The target is the bacterial phosphohistidine phosphatase SixA.

Target sequence: MALFLVRHGRSLPEEIDSQRRLSREGITEVECVAAHAQDRGIRVDTIIHSPAARARQTAEIMASYLKPGHDAMEVAGLGPSNSVEAFAGSINENDDIMVVGHLPFLERLCSYLVTGSPDERVVSFRSGTMVCLEKDPARGAWVIRWTLRPDIC

Starting nanobody, numbered sequentially along the chain: QVQLVESGGGVVQTGDSLMLSCTVSGHVSKKSQIGWFRQTPRKQREFVAAIGVVPSLRIYGNSVKGRFTVSRDNAKNMVYLRMNSLKPEDTAVYFCAVLGDTISLEINVDDAAYWGQGTQVTVSS

In silico complex, binder last:
């Protein structure tokens, strides 16, 4: 069972768009990452996203490529400063879930899952990056399996 | 009209297990969470556990993590709370609730839109 963590795509500055929606470049980069994930045969049961418009747009693009069977769903509690422990405790081991969110939350979540501490930086997200984690059933610990960065575009 | 009916409460001993059921009738959004709360006479209602319809996220209060499990049977419109390793401090009235149309990882009693009548659980020493 897998967990996919996605940092929202590049967004417009607040001065240009008060909702900080995805830039044209951000859309193109997210589409590219989504297409590569689709080509790898990645399947997700559920895509969830934070309330921010840039996260919603990113999640909707991912859903259009990966087709999880439900619309992408907004979840409160996935903001930049929200508790990573709360989310980690909610993961259903029977589902493959994609989470679209923000920094520092995503980096702290990866650190928490892999090391037990949110303060041990283990991976870096640029906008549009997808990180795949899988739980090792023998050890009960999470392992980063791969990353998919918009650099490949 | 949404109605929730809890069942399965009773008197048990420390260390026992018990399973509560919540039957949900009426129209409830596919994006709603169903939650369990509990209340003792001198305290505010405390969040226990919640489960979403889609996605199937399971959220637990800190005092019950590792001991309680929430589950759902969509075909029967039922939500369950399995309580293991019960302690006297788990003694409370347990309520089932619908938690609005927004899925949240942080759940407070104010998030509840509809409540059941409650079922008493008493854990003897």
């Amino acid at each position: 069972m897998a967990l996919f963590l996605v940092r929202h795509g590049r967004s417009l500055p607040e001065e240009i768009d008060s909702q900080r929606r995805l830039s044209r470049e951000g859309i193109t980069e997210v589409e590219c990452v989504a297409a590569h994930a689709q080509d790898r045969g990645i399947r997700v049961d559920t895509i969830i996203h934070s309330p921010a418009a840039r996260a919603r747009q990113t999640a909707e693009i991912m859903a259009s490529y990966l087709k999880p069977g439900h619309d992408a769903m907004e979840v409160a509690g996935l903001g930049p400063s929200n508790s990573v422990e709360a989310f980690a405790g909610s993961i259903n081991e029977n589902d493959d879930i994609m989470v679209v969110g923000h920094l520092p939350f995503l980096e702290r979540l990866c650190s928490y899952l892999v090391t037990g501490s949110p303060d041990e930086r283990v991976v870096s997200f640029r906008s549009g990056t997808m990180v795949c984690l899988e739980k090792d059933p023998a050890r009960g610990a999470w392992v980063i399996r791969w990353t998919l960065r918009p650099d490949i575009c | 009209q949404v109605q929730l009916v809890e069942s399965g409460g009773g008197v048990v001993q420390t260390g026992d297990s018990l399973m509560l059921s919540c039957t949900v009738s009426g129209h409830v959004s596919k994006k709603s969470q169903i939650g369990w709360f509990r209340q003792t006479p001198r305290k505010q209602r405390e969040f226990v556990a919640a489960i979403g319809v889609v996605p199937s996220l399971r959220i637990y209060g800190n005092s019950v993590k590792g001991r309680f499990t929430v589950s759902r049977d969509n075909a029967k419109n039922m939500v369950y709370l399995r309580m293991n390793s019960l302690k006297p401090e788990d003694t409370a009235v347990y309520f089932c609730a619908v938690l609005g149309d927004t899925i949240s990882l942080e759940i407070n009693v104010d998030d509840a839109a509809y409540w059941g009548q409650g079922t008493q659980v008493t854990v003897s020493s």

All structures and outcomes here come from computed predictions, and no affinity has been measured.

## Position 59

True or false: with I to Q at position 59, in CDR2, the nanobody binds about as well as before? False; it is predicted to bind better, and becomes the running best.

Both side chains only graze the target's S90, so the direct contact explains little. Elsewhere, the binder's L57 settles against S90 and its I103 leaves the target's M73. Any benefit may be indirect.

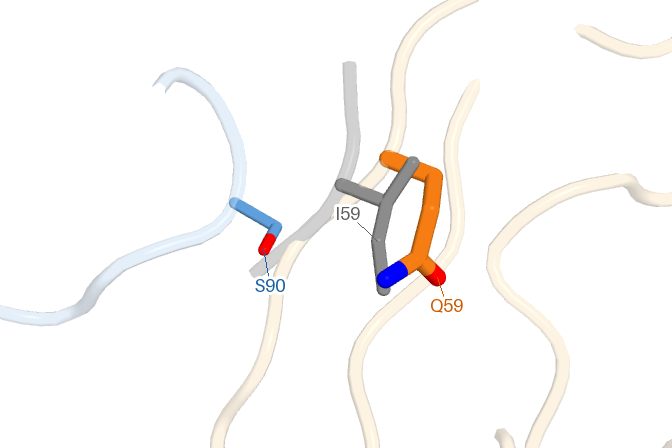
I to Q at position 59 beside S90, with the old side chain gray, the new one orange and target residues blue. In every panel, a dashed line is a polar contact in that particular model; a bond that most other predictions lack is treated as absent in the text.

## Position 58

Would skipping R to H at position 58 mean missing a better binder? Yes, predicted binding improves, and this variant takes over as the running best.

The binder's R58 holds the target's S90 through a backbone-to-backbone hydrogen bond. Histidine keeps that bond and also rests against S90 and N92. A compact polar ring may suit this helix end and adjoining loop better than a long, flexible arginine.

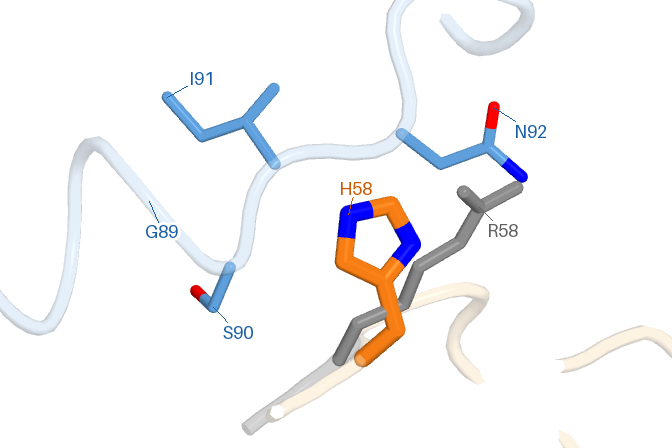
R to H at position 58, with the target's G89, S90, I91 and N92.

## Serine at 58

Is H to S at position 58 bad news? Predicted binding is about the same, so histidine stays.

Serine preserves the backbone bond to the target's S90 and trades the ring's packing for a hydrogen bond to N92. The binder's S56 gains contacts with the target's N92 and D95, while its L57 loses V75. These gains and losses appear to cancel.

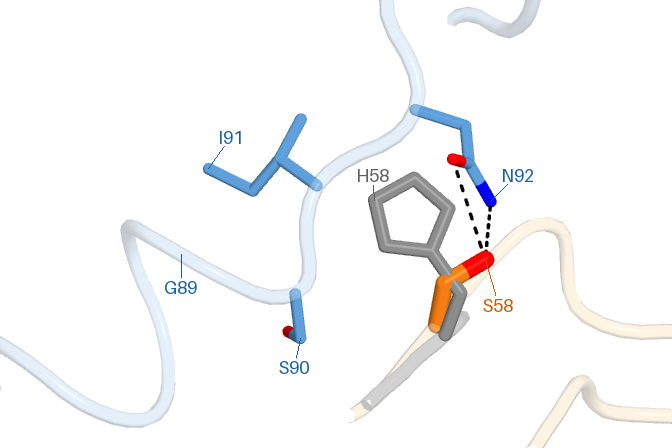
H to S at position 58, with the target's G89, S90, I91 and N92.

## Position 103

Does I to N at position 103, in CDR3, leave binding about level with the running best? No, the prediction is far worse, with no reliable bound arrangement. Isoleucine is retained.

The binder's I103 lies against V75, on a target strand, and pairs its backbone with A76. Asparagine could make the same backbone bond, so the likely problem is a polar amide replacing a hydrophobic partner for valine.

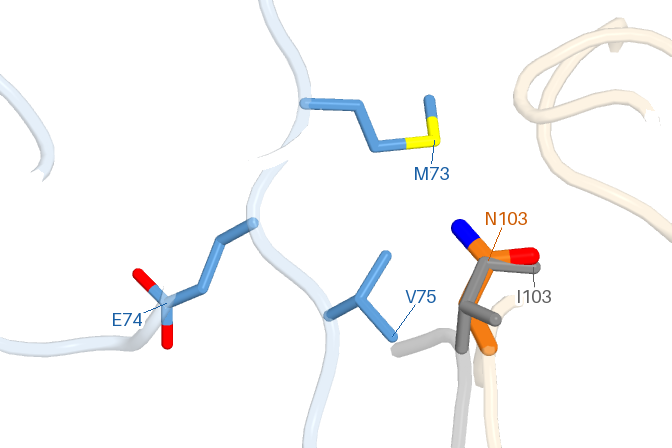
I to N at position 103, with the target's M73, E74 and V75.

## Positions 31 and 105

Suppose we drop the variant combining K to N at position 31 with L to R at position 105. Would we miss a better binder? No, it is predicted to bind far worse, and neither change is kept.

In the running best, K31 in CDR1 touches the target's M73, while L105 in CDR3 sits against V75, G77 and F87 and bonds to A76's backbone. The variant has no convincing placement. A charge on that hydrophobic patch is a plausible cause, but the paired changes cannot be separated.

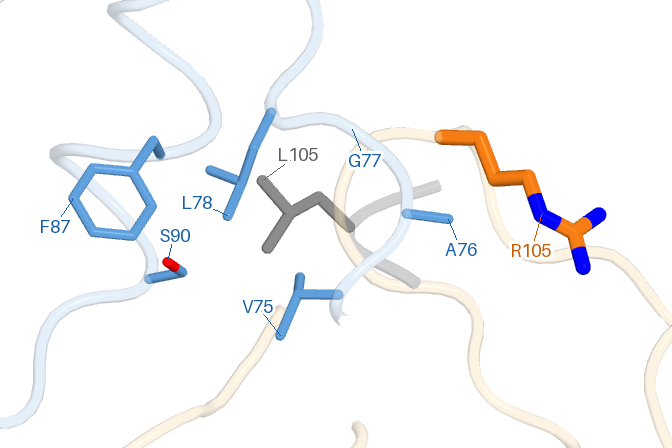
L to R at position 105, laid onto the earlier design's pose, with the target's V75, A76, G77, L78, F87 and S90.

## Position 57

Is L to S at position 57 bad news for binding? Yes, the predicted loss is large, and leucine stays.

The binder's L57 reaches from CDR2 to the target's V75 and S90. With serine, the model cannot place the nanobody with confidence. A small polar side chain probably leaves uncovered the surface that leucine buries.

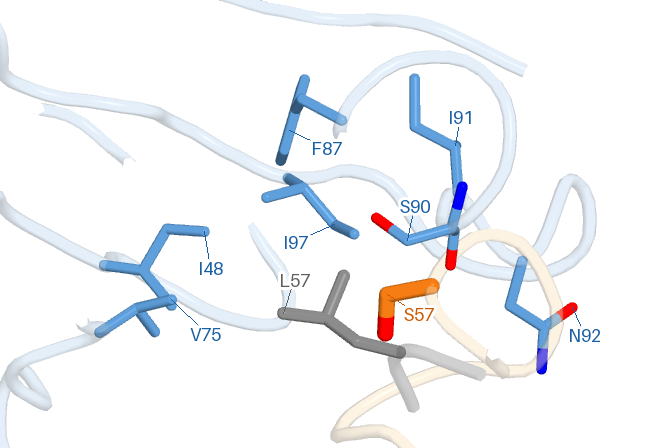
L to S at position 57, laid onto the earlier design's pose, with target residues including V75, F87 and S90.

## Positions 57 and 105

True or false: L to Y at position 57 plus L to R at position 105 matches the running best? False; computed binding is far worse, so both leucines remain.

Both normally touch the target's V75, and no dependable complex emerges without them. Arginine at 105 has now appeared in two much weaker predictions, but never alone, so tyrosine's bulk could also be responsible here.

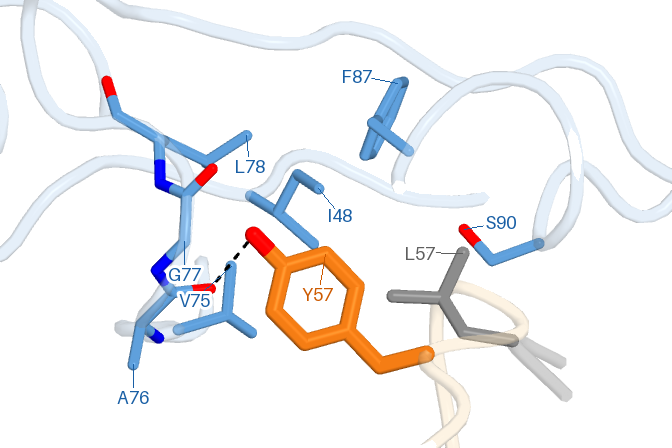
L to Y at position 57, with target residues including I48, V75, F87 and S90.

## Phenylalanine at 58

Would passing over H to F at position 58 cost us a better binder? No, predicted binding falls sharply, and the running best stands.

Histidine's contacts with the target's S90 and N92 give way to an uncertain pose. Arginine, histidine and serine all support a modelled complex, and all have side chains that can hydrogen-bond. Phenylalanine's wholly nonpolar ring may be a poor match for this polar spot.

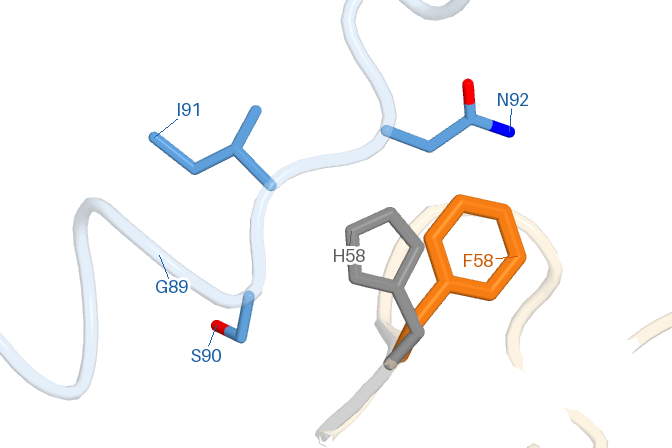
H to F at position 58, with the target's G89, S90, I91 and N92.

## Phenylalanine at 57

Does L to F at position 57 spell trouble? Yes, it is expected to bind far worse, and is set aside.

Leucine fits against the target's V75 and S90, whereas phenylalanine yields no trustworthy pose. Hydrophobicity alone seems insufficient. Taken with serine, this suggests the site needs leucine's intermediate size and branched shape.

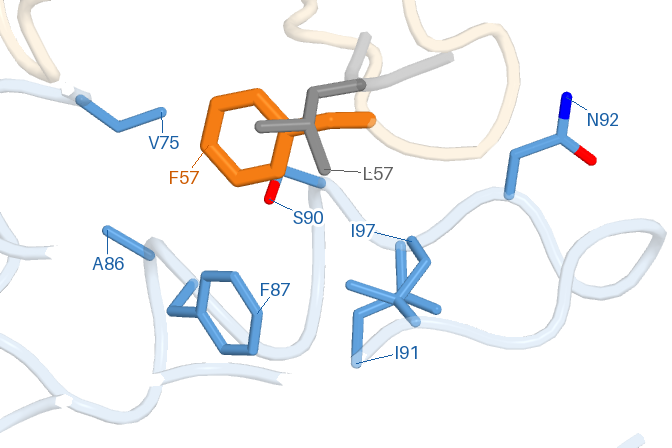
L to F at position 57, laid onto the earlier design's pose, with target residues including V75, F87, S90 and I91.

## Positions 104 and 105

Is a variant with S to L at position 104 and L to I at position 105 about equal to the running best? No, it is predicted to bind better, and both changes carry forward.

Position 104 only brushes the target's A76, before and after. I105 keeps V75 and F87 and reaches A86 and S90 on the target's helix, giving up G77 and, in this model, the backbone bond to A76.

CDR2 shifts too. The binder's P55 leaves M73 and gains a backbone hydrogen bond to N92, its S56 gains a bond to T46, and its L57 leaves V75. Isoleucine's branching may suit the helix, but neither change can claim the credit alone.

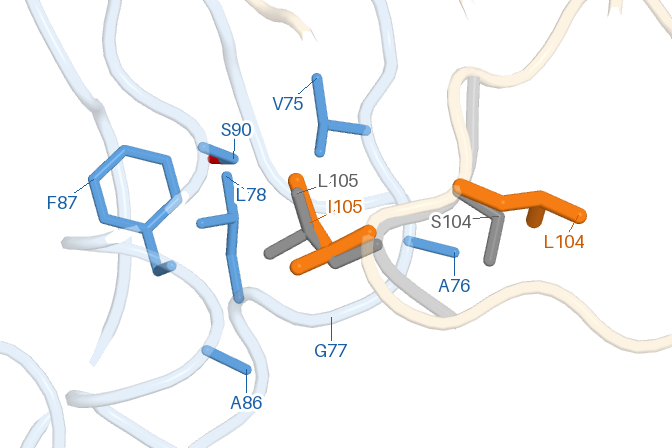
L to I at position 105 and S to L at position 104, with target residues including V75, A76, A86, F87 and S90.

## Tryptophan at 105

If we leave out I to W at position 105, do we miss an improvement? No, the variant is predicted to be far weaker, so isoleucine stays.

The binder's I105 nestles among the target's V75, A86, F87 and S90. Tryptophan produces no credible docking, probably because its double ring is too large for a space that accepts leucine or isoleucine.

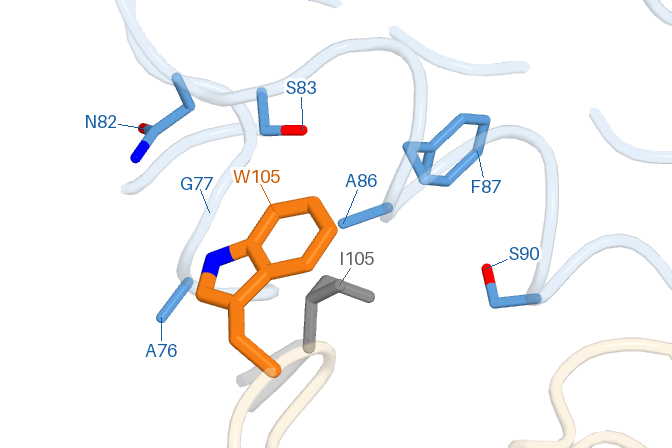
I to W at position 105, with target residues including A86, F87 and S90.

## Positions 56 and 57

Is S to N at position 56, together with L to A at position 57, bad news? Yes, predicted binding declines, and neither is adopted.

The binder's S56 hydrogen-bonds to the target's T46, D95 and N92, while its L57 now lies against I48 and I91. In the variant, N56 bonds to S90 instead, and A57 makes no lasting contact. The binder's H58 also loses its backbone bond to S90. Despite new contacts elsewhere, CDR2 seems less well anchored, and either change could be the cause.

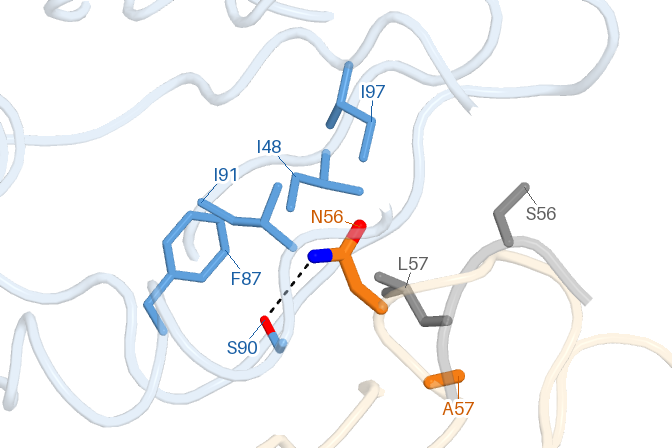
S to N at position 56 and L to A at position 57, with the old binder laid onto the new pose near the target's I48, F87, S90, I91 and I97.

## Position 55

True or false: P to E at position 55 binds about as well as the running best? True, according to the prediction, and proline stays.

Both residues form a backbone hydrogen bond to the target's N92. Glutamate adds no contact of its own, which probably explains why such a different side chain matters so little.

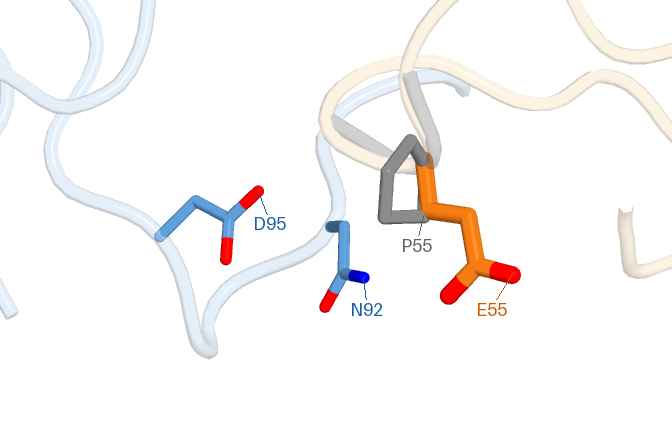
P to E at position 55, with the target's N92 and D95.

## Valine at 55

Would dropping P to V at position 55 mean missing a better binder? Yes, it is predicted to bind better, and becomes the running best.

Valine exchanges the bond to the target's N92 for packing against T46, on a strand. The binder's S56 loses its hydrogen bonds to T46 and N92, but its L57 gains contact with F87 and its H58 with S90. A small branched side chain may let the loop seat more snugly.

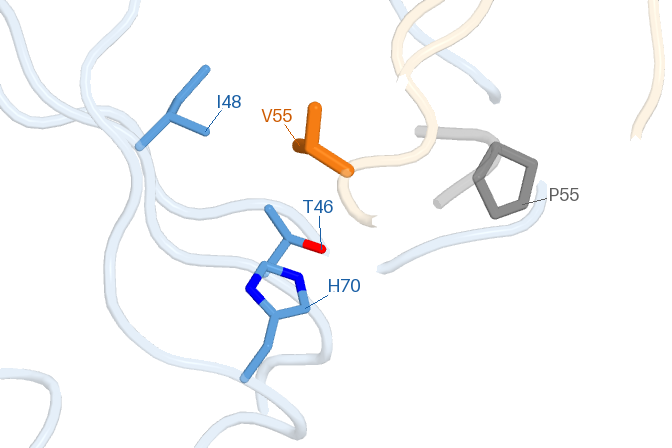
P to V at position 55, with the old binder laid onto the new pose near the target's T46, I48 and H70.

## Arginine at 56

Is S to R at position 56 bad news for binding? It is neither good nor bad in the prediction, so serine remains.

Serine touches the target's N92 and hydrogen-bonds to D95. Arginine forms a salt bridge with D95 and a backbone bond to N92. The cost of desolvating and ordering a long, charged side chain may offset these additions.

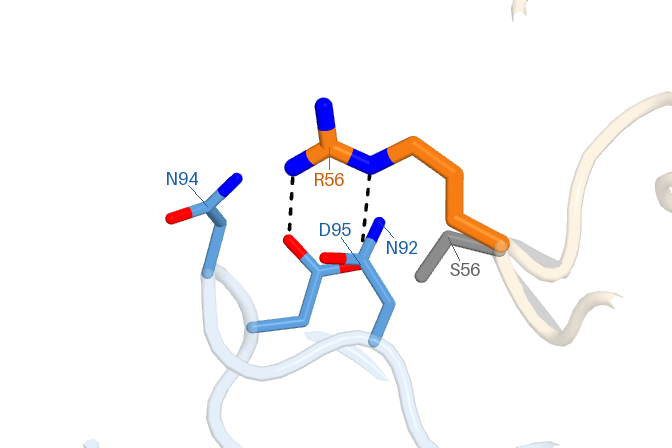
S to R at position 56, with the target's N92, N94 and D95.

## What SixA asks of a binder

The best design overall carries P to V at position 55, R to H at 58, I to Q at 59, S to L at 104 and L to I at 105. Its modelled interface is confident, and it is predicted to bind far better than the start.

Final sequence: QVQLVESGGGVVQTGDSLMLSCTVSGHVSKKSQIGWFRQTPRKQREFVAAIGVVVSLHQYGNSVKGRFTVSRDNAKNMVYLRMNSLKPEDTAVYFCAVLGDTILIEINVDDAAYWGQGTQVTVSS

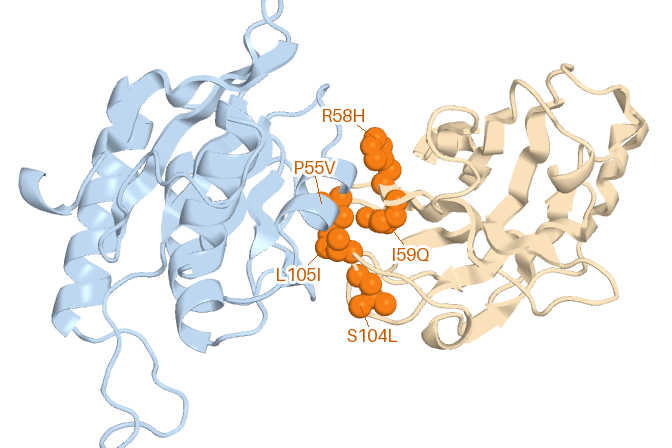
The final complex, with the target pale blue, the binder pale orange and side chains that differ from the start as orange spheres.

The predictions favor branched hydrophobic side chains on the target's V75, A86 and F87 patch: leucine at binder position 57 and isoleucine at 103 and 105. In the final model, both isoleucines also pair their backbones with the target's A76.

Along CDR2, they favor valine at 55 against the target's T46, serine or arginine at 56 facing D95, and histidine or serine at 58, with its backbone bonded to S90. Glutamine is preferred to isoleucine at 59, for less clear reasons.

They argue against serine or phenylalanine at 57, phenylalanine at 58, asparagine at 103 and tryptophan at 105. Arginine at 105 is also suspect, though it appears only alongside other changes.